User: The target is a bacterial acyltransferase, possibly just one domain of it: MQYKAGIRKEKENIITAPIIINDFVWINFNAIILKGVTIGEGAIIAAGAVVTKDVPPFTLVGGNPARVIKQLPH
The starting binder is an antibody Fv: VH: EVQLVESGGGLVQPGGSLRLSCAASGFTFSSYAMHWVRQAPGQGLEWVAYIYIKSGSTSYADSVKGRFTISADTSKNTAYLQMNSLRAEDTAVYYCARALGGSRRPPLAVSLAYWGQGTLVTVSS VL: DIQMTQSPSSLSASVGDRVTITCRASQSIATFVAWYQQKPGKAPKLLIYSASRLASGVPSRFSGSRSGTDFTLTISSLQPEDFATYYCQQFDFLTDVATFGQGTKVEIK

Modelled complex:
Amino acid sequence: MQYKAGIRKEKENIITAPIIINDFVWINFNAIILKGVTIGEGAIIAAGAVVTKDVPPFTLVGGNPARVIKQLPH
Amino acid sequence: EVQLVESGGGLVQPGGSLRLSCAASGFTFSSYAMHWVRQAPGQGLEWVAYIYIKSGSTSYADSVKGRFTISADTSKNTAYLQMNSLRAEDTAVYYCARALGGSRRPPLAVSLAYWGQGTLVTVSS
Amino acid sequence: DIQMTQSPSSLSASVGDRVTITCRASQSIATFVAWYQQKPGKAPKLLIYSASRLASGVPSRFSGSRSGTDFTLTISSLQPEDFATYYCQQFDFLTDVATFGQGTKVEIK
């Protein structure tokens, strides 16, 4: 990925976007969290999930792309 | 000091009912999850049920679903386990346990930091 | 339900030995793991939560780790007071069900 020729111009256009992970989040193994995503308090990221959008608080998400599986009691 | 004191165990015939109590002190009761875990004589630990005190959300092991009900009374700082249709295989020491946290801290709500002394339930003819 | 297969069922070791106990989850999608120590006649004591975090007041010779669906409790230098039975416990946020492993009895030579 880092040497793909098709991204030459995109280096100048790359927007740095932090990943924000709030308190009491559990991230299972092999999860991928894309830049600019905020993970809400008490969220759970299932194993192998690819998180492309913000995750609401107290939510279990999974899959690629990650989707809401269920709301957690809070 | 966190304290959990179970009571209500005893001898009961198959098909009978019993209510266990877990009197709690030393912490803000409504902020935590409470669990029941049992241990048959000479055997390992078996998780039974939990309750998130604040929300009232509950869950049960398959072995007790439909027969056992966990509840809490915040005015008395006490959790309960109502056990109906008891069977010989329900014979065990029953522990109540407080998690590290409640429903607002999911990873802490399922880690059992404080345990009572246990109360023995014997189901026998 | 997720099955927790704990191994070994028992072991015997000398003071100072490194001891490793393993639990394997049959699946791990949204699973948390904790480890407990239980001495005869006593309630269990929490050692490790969230797979690798040391509980308050637990000696640093205890550690936990995870590799995929395999969870490991390690005692880096076994002490006489570590004679006990050890249990792993998982919780599955998908099903809201916990299960314990079968236990590992650690005997000190």
How does it sit?

Model: Every structure and outcome here comes from computation, not laboratory measurement. Numbering runs sequentially along each chain; HC and LC mark the antibody's heavy and light chains, and unmarked residues are the target's.

HC CDR-H3 lies across Phe24, Gly42, Phe58 and His74, while CDR-H2 meets Pro73. LC CDR-L1 hydrogen-bonds to Trp26, Asn28 and Ala47, and CDR-L3 reaches Ile44, Leu60 and Lys70. This design is the first template, the best so far against which each trial is compared.

User: What do HC Tyr52 to Trp, Ser103 to Tyr and Arg104 to Gly, plus LC Thr31 to Asn, do to the complex's predicted strength?

Model: They weaken it. The original residues touch Pro73, His74, Phe58 and Trp26, respectively. The variant has no reliable pose, so no single edit can be blamed.

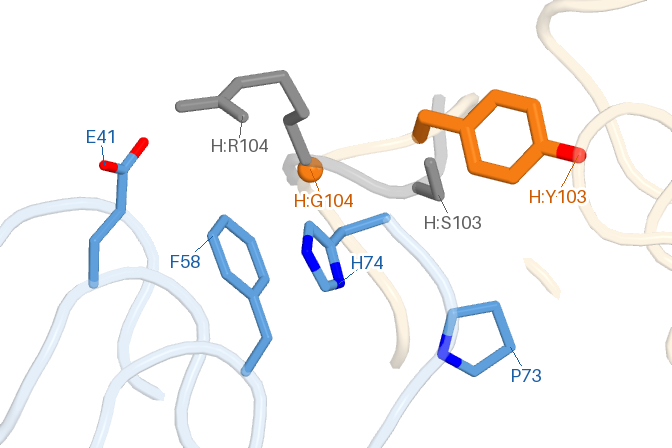
HC Arg104 to Gly and Ser103 to Tyr near Glu41, Phe58, Pro73 and His74, with old side chains gray, new ones orange and target residues blue. The close-ups each come from a single predicted structure, whose polar contacts are dashed; a bond that most other predictions lack is treated as absent in the text.

User: Does predicted affinity rise or fall with HC Arg104 to Gly, Pro106 to Ile and Leu108 to Glu?

Model: It falls. These CDR-H3 residues cover Phe58, Gly42 and Phe24 in the template, and the variant's placement is uncertain. Losing proline and adding glycine might loosen the loop.

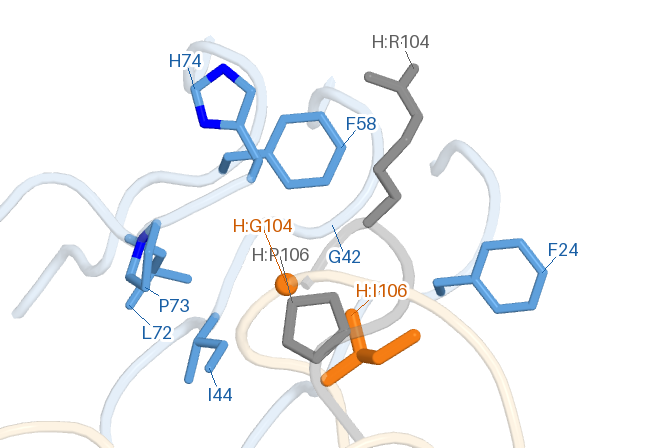
HC Pro106 to Ile and Arg104 to Gly, overlaid on the template's pose near Phe24, Gly42 and Phe58.

User: With HC Ser103 to Tyr, HC Arg104 to Gly and LC Thr31 to Gly, is the binder predicted to be stronger?

Model: No, weaker. The edits replace residues touching His74, Phe58 and Trp26, and again no dependable pose emerges. HC Gly104 is common to all these setbacks, though never tested alone.

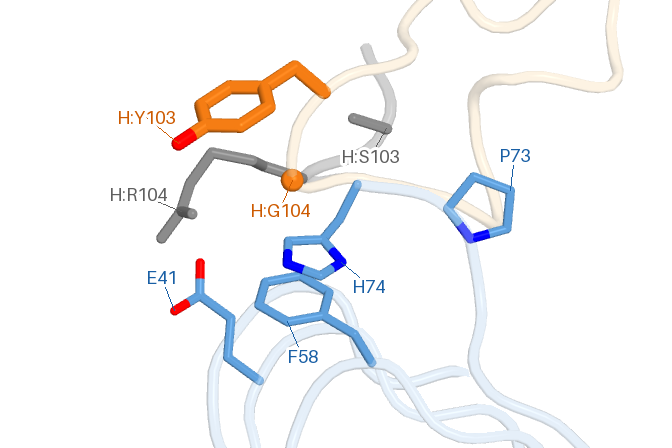
HC Arg104 to Gly and Ser103 to Tyr beside Glu41, Phe58 and His74.

User: Would LC Phe93 to Arg be expected to mature affinity?

Model: No, it erodes predicted affinity. This CDR-L3 phenylalanine rests against Ile44 and makes a backbone hydrogen bond with Lys70. Arginine leaves the pose unresolved, plausibly because a positive charge suits neither greasy Ile44 nor nearby Lys70.

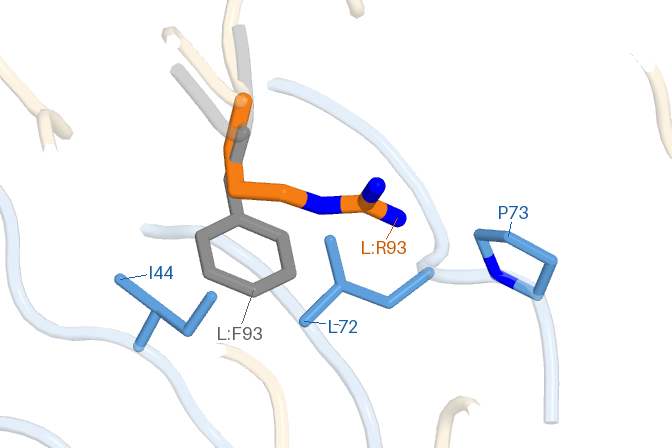
LC Phe93 to Arg near Ile44, Leu72 and Pro73.

User: Is HC Leu108 to Gly a predicted gain or loss for binding?

Model: Neither. Glycine gives up leucine's contact with Phe24. Some neighboring contacts fade too, but LC Phe93 picks up Trp26 and HC Tyr52 reaches His74, perhaps compensating. The template remains the starting design.

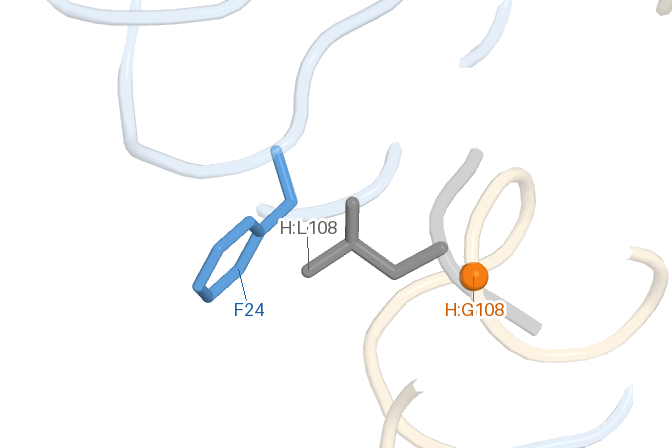
HC Leu108 to Gly beside Phe24.

User: Any predicted binding penalty from LC Ile29 to Phe?

Model: None; it's a bonus, and the edit enters the template. This CDR-L1 position keeps its backbone-to-backbone hydrogen bond with Ala47 and loses the bond to Asn28, while the ring settles against Ala46 and Ile69. The larger side chain probably covers this hydrophobic patch better.

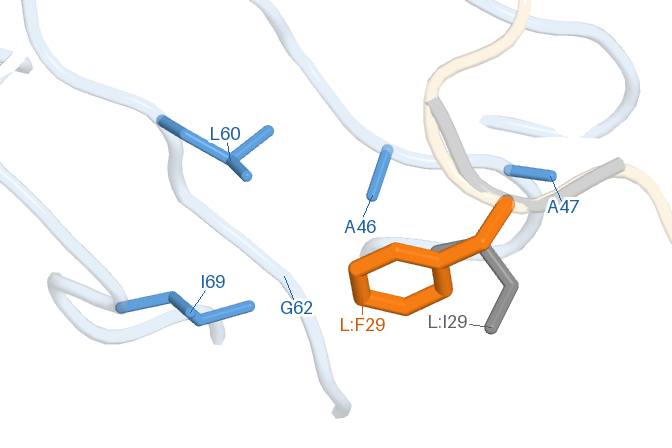
LC Ile29 to Phe among Ala46, Ala47, Leu60, Gly62 and Ile69.

User: What does HC Arg105 to Asn do to the modelled strength of the complex?

Model: It strengthens it, and is carried forward. Asparagine retains arginine's contact with Phe24 and adds a hydrogen bond to Trp26, while HC Arg104 now meets Phe24 too. A short amide may fit this aromatic surface more easily than a long, charged chain.

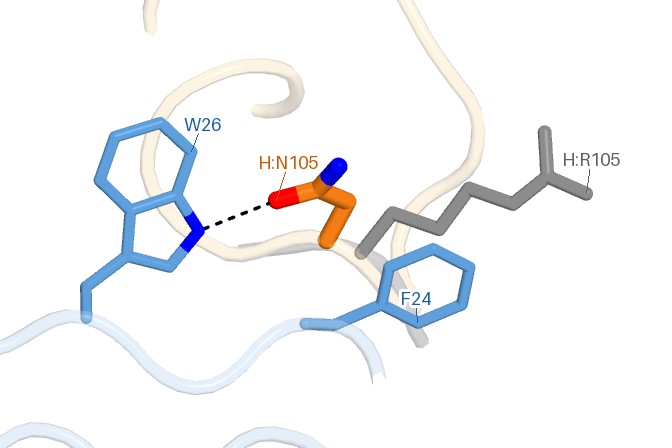
HC Arg105 to Asn beside Phe24 and Trp26.

User: Does HC Arg104 to Tyr gain or lose predicted affinity?

Model: It loses affinity. In the current template, arginine lies against Phe24 and Phe58 and forms a salt bridge with Glu41. Tyrosine keeps only Phe24. The site seems to favor both reach and positive charge, which glycine also lacks.

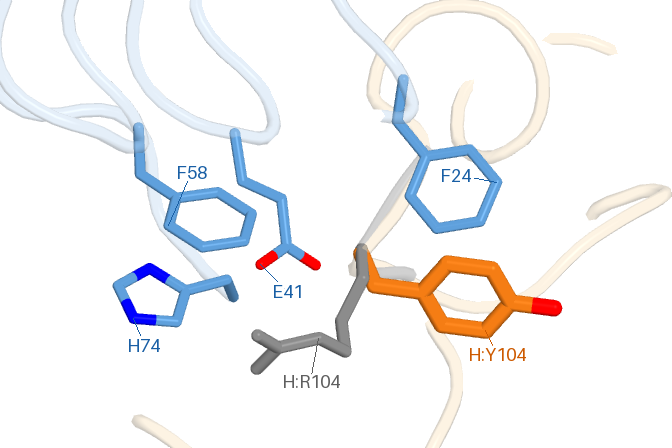
HC Arg104 to Tyr near Phe24, Glu41 and Phe58.

User: Do LC Phe32 to Trp, Ser50 to Leu and Arg53 to Ile make a stronger predicted binder?

Model: No, a much weaker one. The original residues, from CDR-L1 and CDR-L2, all lean on Trp26, and the variant has no trustworthy pose. Crowding around that ring is possible, but the edits cannot be separated.

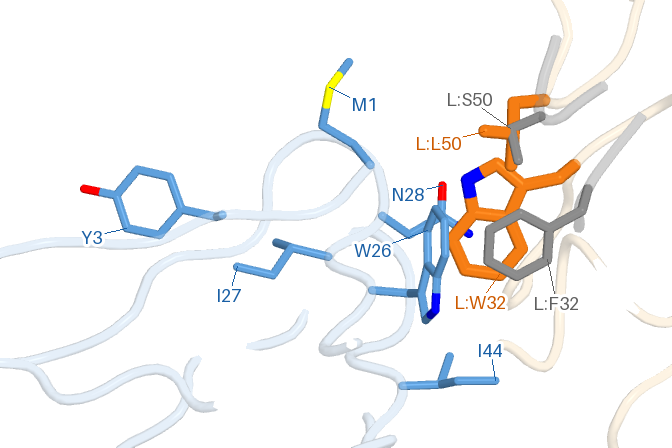
LC Phe32 to Trp and Ser50 to Leu around Trp26, Asn28 and Ile44.

User: Is LC Phe29 to Asn expected to be affinity-maturing?

Model: No, predicted affinity declines. Phenylalanine covers Ala46, Leu60 and Ile69 and bonds through its backbone to Ala47; asparagine holds no lasting contact. LC Leu94 picks up Leu60 and Ile69, apparently without making up the difference. Hydrophobic bulk seems to matter at LC position 29.

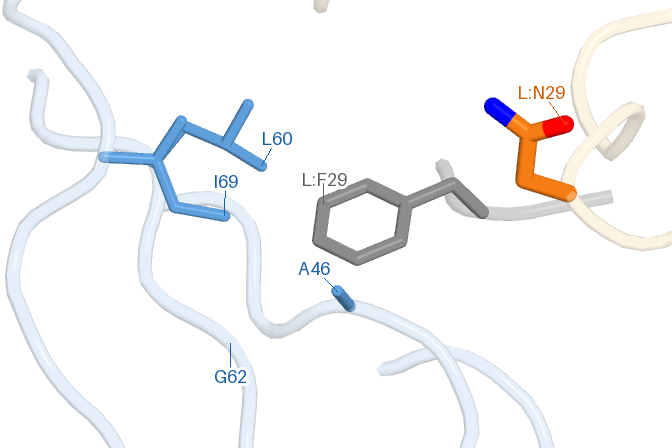
LC Phe29 to Asn near Ala46, Leu60, Gly62 and Ile69.

User: Are LC Ser28 to Thr, Thr31 to Leu and Val33 to Ile together a predicted gain or loss?

Model: A gain, and all join the template. In CDR-L1, Thr28 rests on the target's Phe29, which serine only grazes. LC Leu31 brushes Trp26 as well as Asn28, and LC position 33 stays out of contact. Trp26 gains LC Phe93 but loses LC Ser50 and its hydrogen bond with HC Asn105. Snugger nonpolar contact may help, though no edit can claim the credit alone.

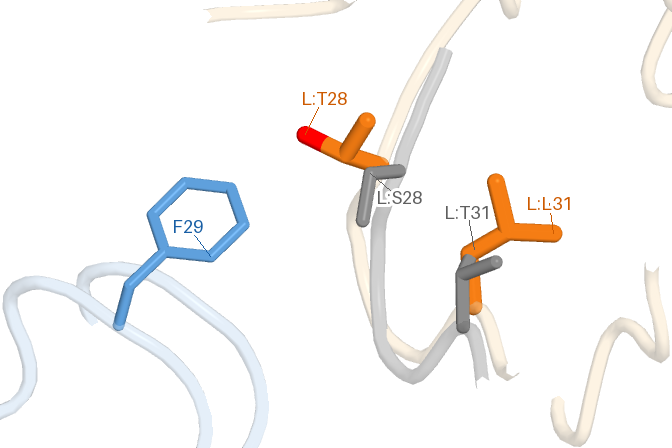
LC Ser28 to Thr and Thr31 to Leu, with the target's Phe29.

User: Is any binding penalty predicted for HC Leu108 to Glu?

Model: None, and no bonus either, so the template stands. By now neither leucine nor glutamate here touches the target consistently, which fits the earlier tolerance of glycine.

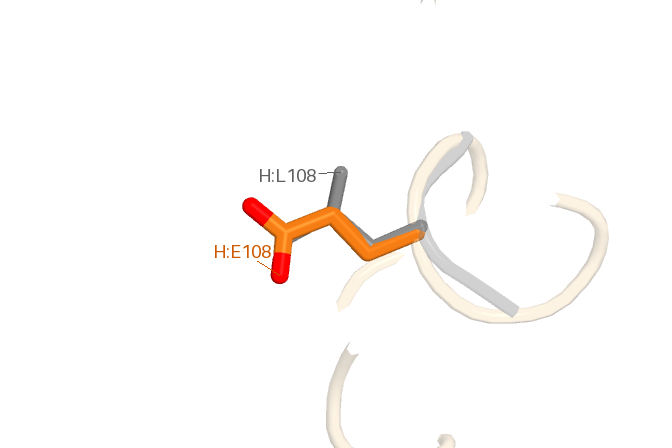
HC Leu108 to Glu, with no target residue close enough to draw.

User: How does LC Leu94 to Phe affect the complex's computed strength?

Model: It weakens it sharply. The CDR-L3 position keeps Leu60 and its backbone hydrogen bond with Lys70, and even adds Ile69. But LC Phe29 loses Ala46, Gly62 and Ile69, suggesting that the rings compete for the same patch.

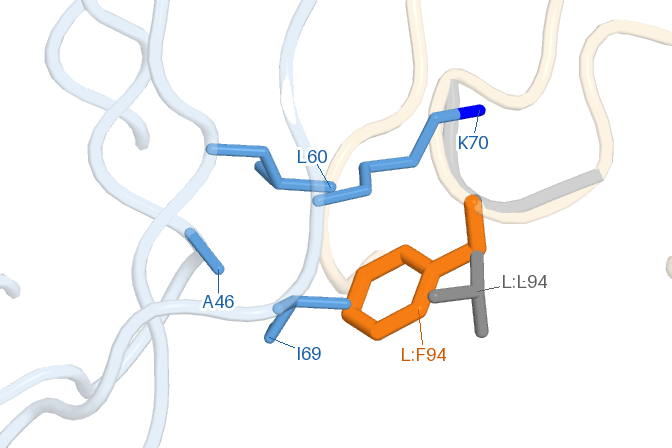
LC Leu94 to Phe near Ala46, Leu60, Ile69 and Lys70.

User: Does predicted affinity go up or down with LC Asp96 to Trp?

Model: Far down. Tryptophan trades the salt bridge with Lys70 for contact with Leu72 and Pro73. Meanwhile HC Ser57 loses Pro73, HC Arg104 loses Phe58 and HC Pro106 loses Gly42. The lost charge pair and a bulky ring unsettling the heavy chain could both contribute.

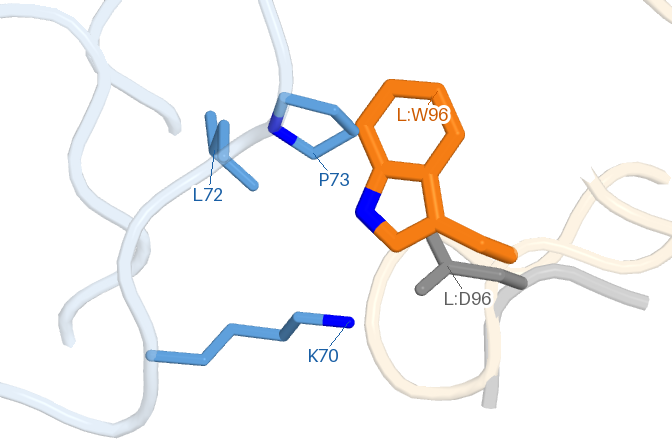
LC Asp96 to Trp beside Lys70, Leu72 and Pro73.

User: Is a variant with HC Lys54 to Ser and Ala99 to Gly, plus LC Ser50 to Ile and Ala98 to Ser, predicted to bind more strongly?

Model: Yes, and it becomes the template. Only LC Ile50 among these touches the target, meeting Trp26 where serine no longer does; HC Ser103 also regains His74. Isoleucine against an aromatic ring is a plausible benefit, but the other edits could act indirectly, and LC Leu50 belongs to an earlier set that fares poorly.

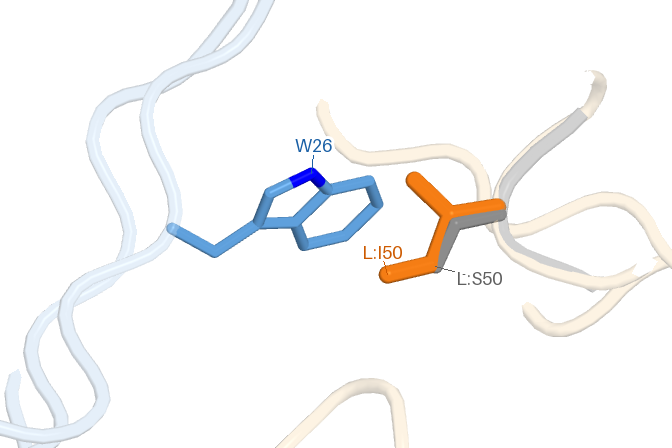
LC Ser50 to Ile beside Trp26.

User: Would HC Ser103 to Phe be expected to mature affinity?

Model: No, predicted affinity drops steeply. Serine touches His74 and hydrogen-bonds to its backbone. Phenylalanine keeps the touch but not the bond, and HC Tyr52 loses His74. A small polar residue seems preferable, consistent with the earlier variants carrying tyrosine here.

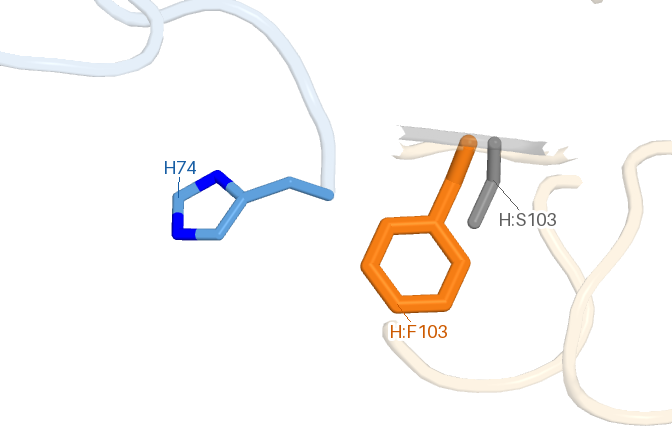
HC Ser103 to Phe beside His74.

User: Which design is best overall, and what does this target want?

Model: The best carries HC Ser54, Gly99 and Asn105 with LC Thr28, Phe29, Leu31, Ile33, Ile50 and Ser98. It is predicted to bind far better than the start, with a confidently modelled interface: VH: EVQLVESGGGLVQPGGSLRLSCAASGFTFSSYAMHWVRQAPGQGLEWVAYIYISSGSTSYADSVKGRFTISADTSKNTAYLQMNSLRAEDTAVYYCARGLGGSRNPPLAVSLAYWGQGTLVTVSS VL: DIQMTQSPSSLSASVGDRVTITCRASQTFALFIAWYQQKPGKAPKLLIYIASRLASGVPSRFSGSRSGTDFTLTISSLQPEDFATYYCQQFDFLTDVSTFGQGTKVEIK

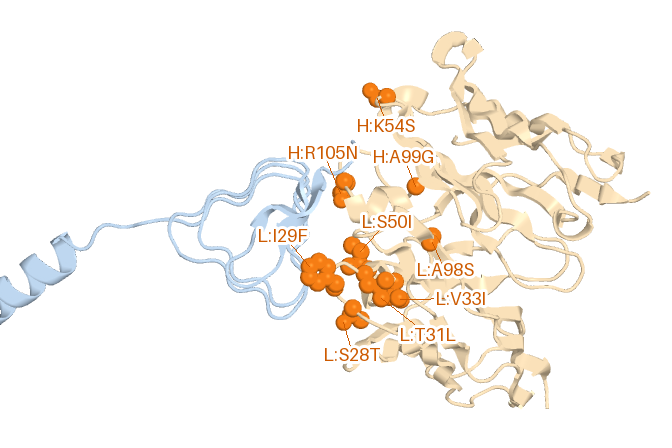
The final complex, with the target pale blue, the binder pale orange and side chains that differ from the start as orange spheres.

The predictions favor an aromatic ring at LC position 29 over Ala46, Gly62 and Ile69, with the smaller leucine beside it at LC position 94. Trp26 is surrounded by nonpolar LC Phe32, Ile50 and Phe93 and HC Pro107, with LC Phe93 also covering Ile44. HC position 105 does better with a short amide against Phe24.

They also favor specific polar partners: HC Arg104 for Glu41, LC Asp96 for Lys70 and HC Ser103 for the His74 backbone. They argue against swapping any of these for an aromatic ring, enlarging LC Leu94, or putting asparagine at LC position 29 or arginine at LC position 93. HC position 108 appears tolerant.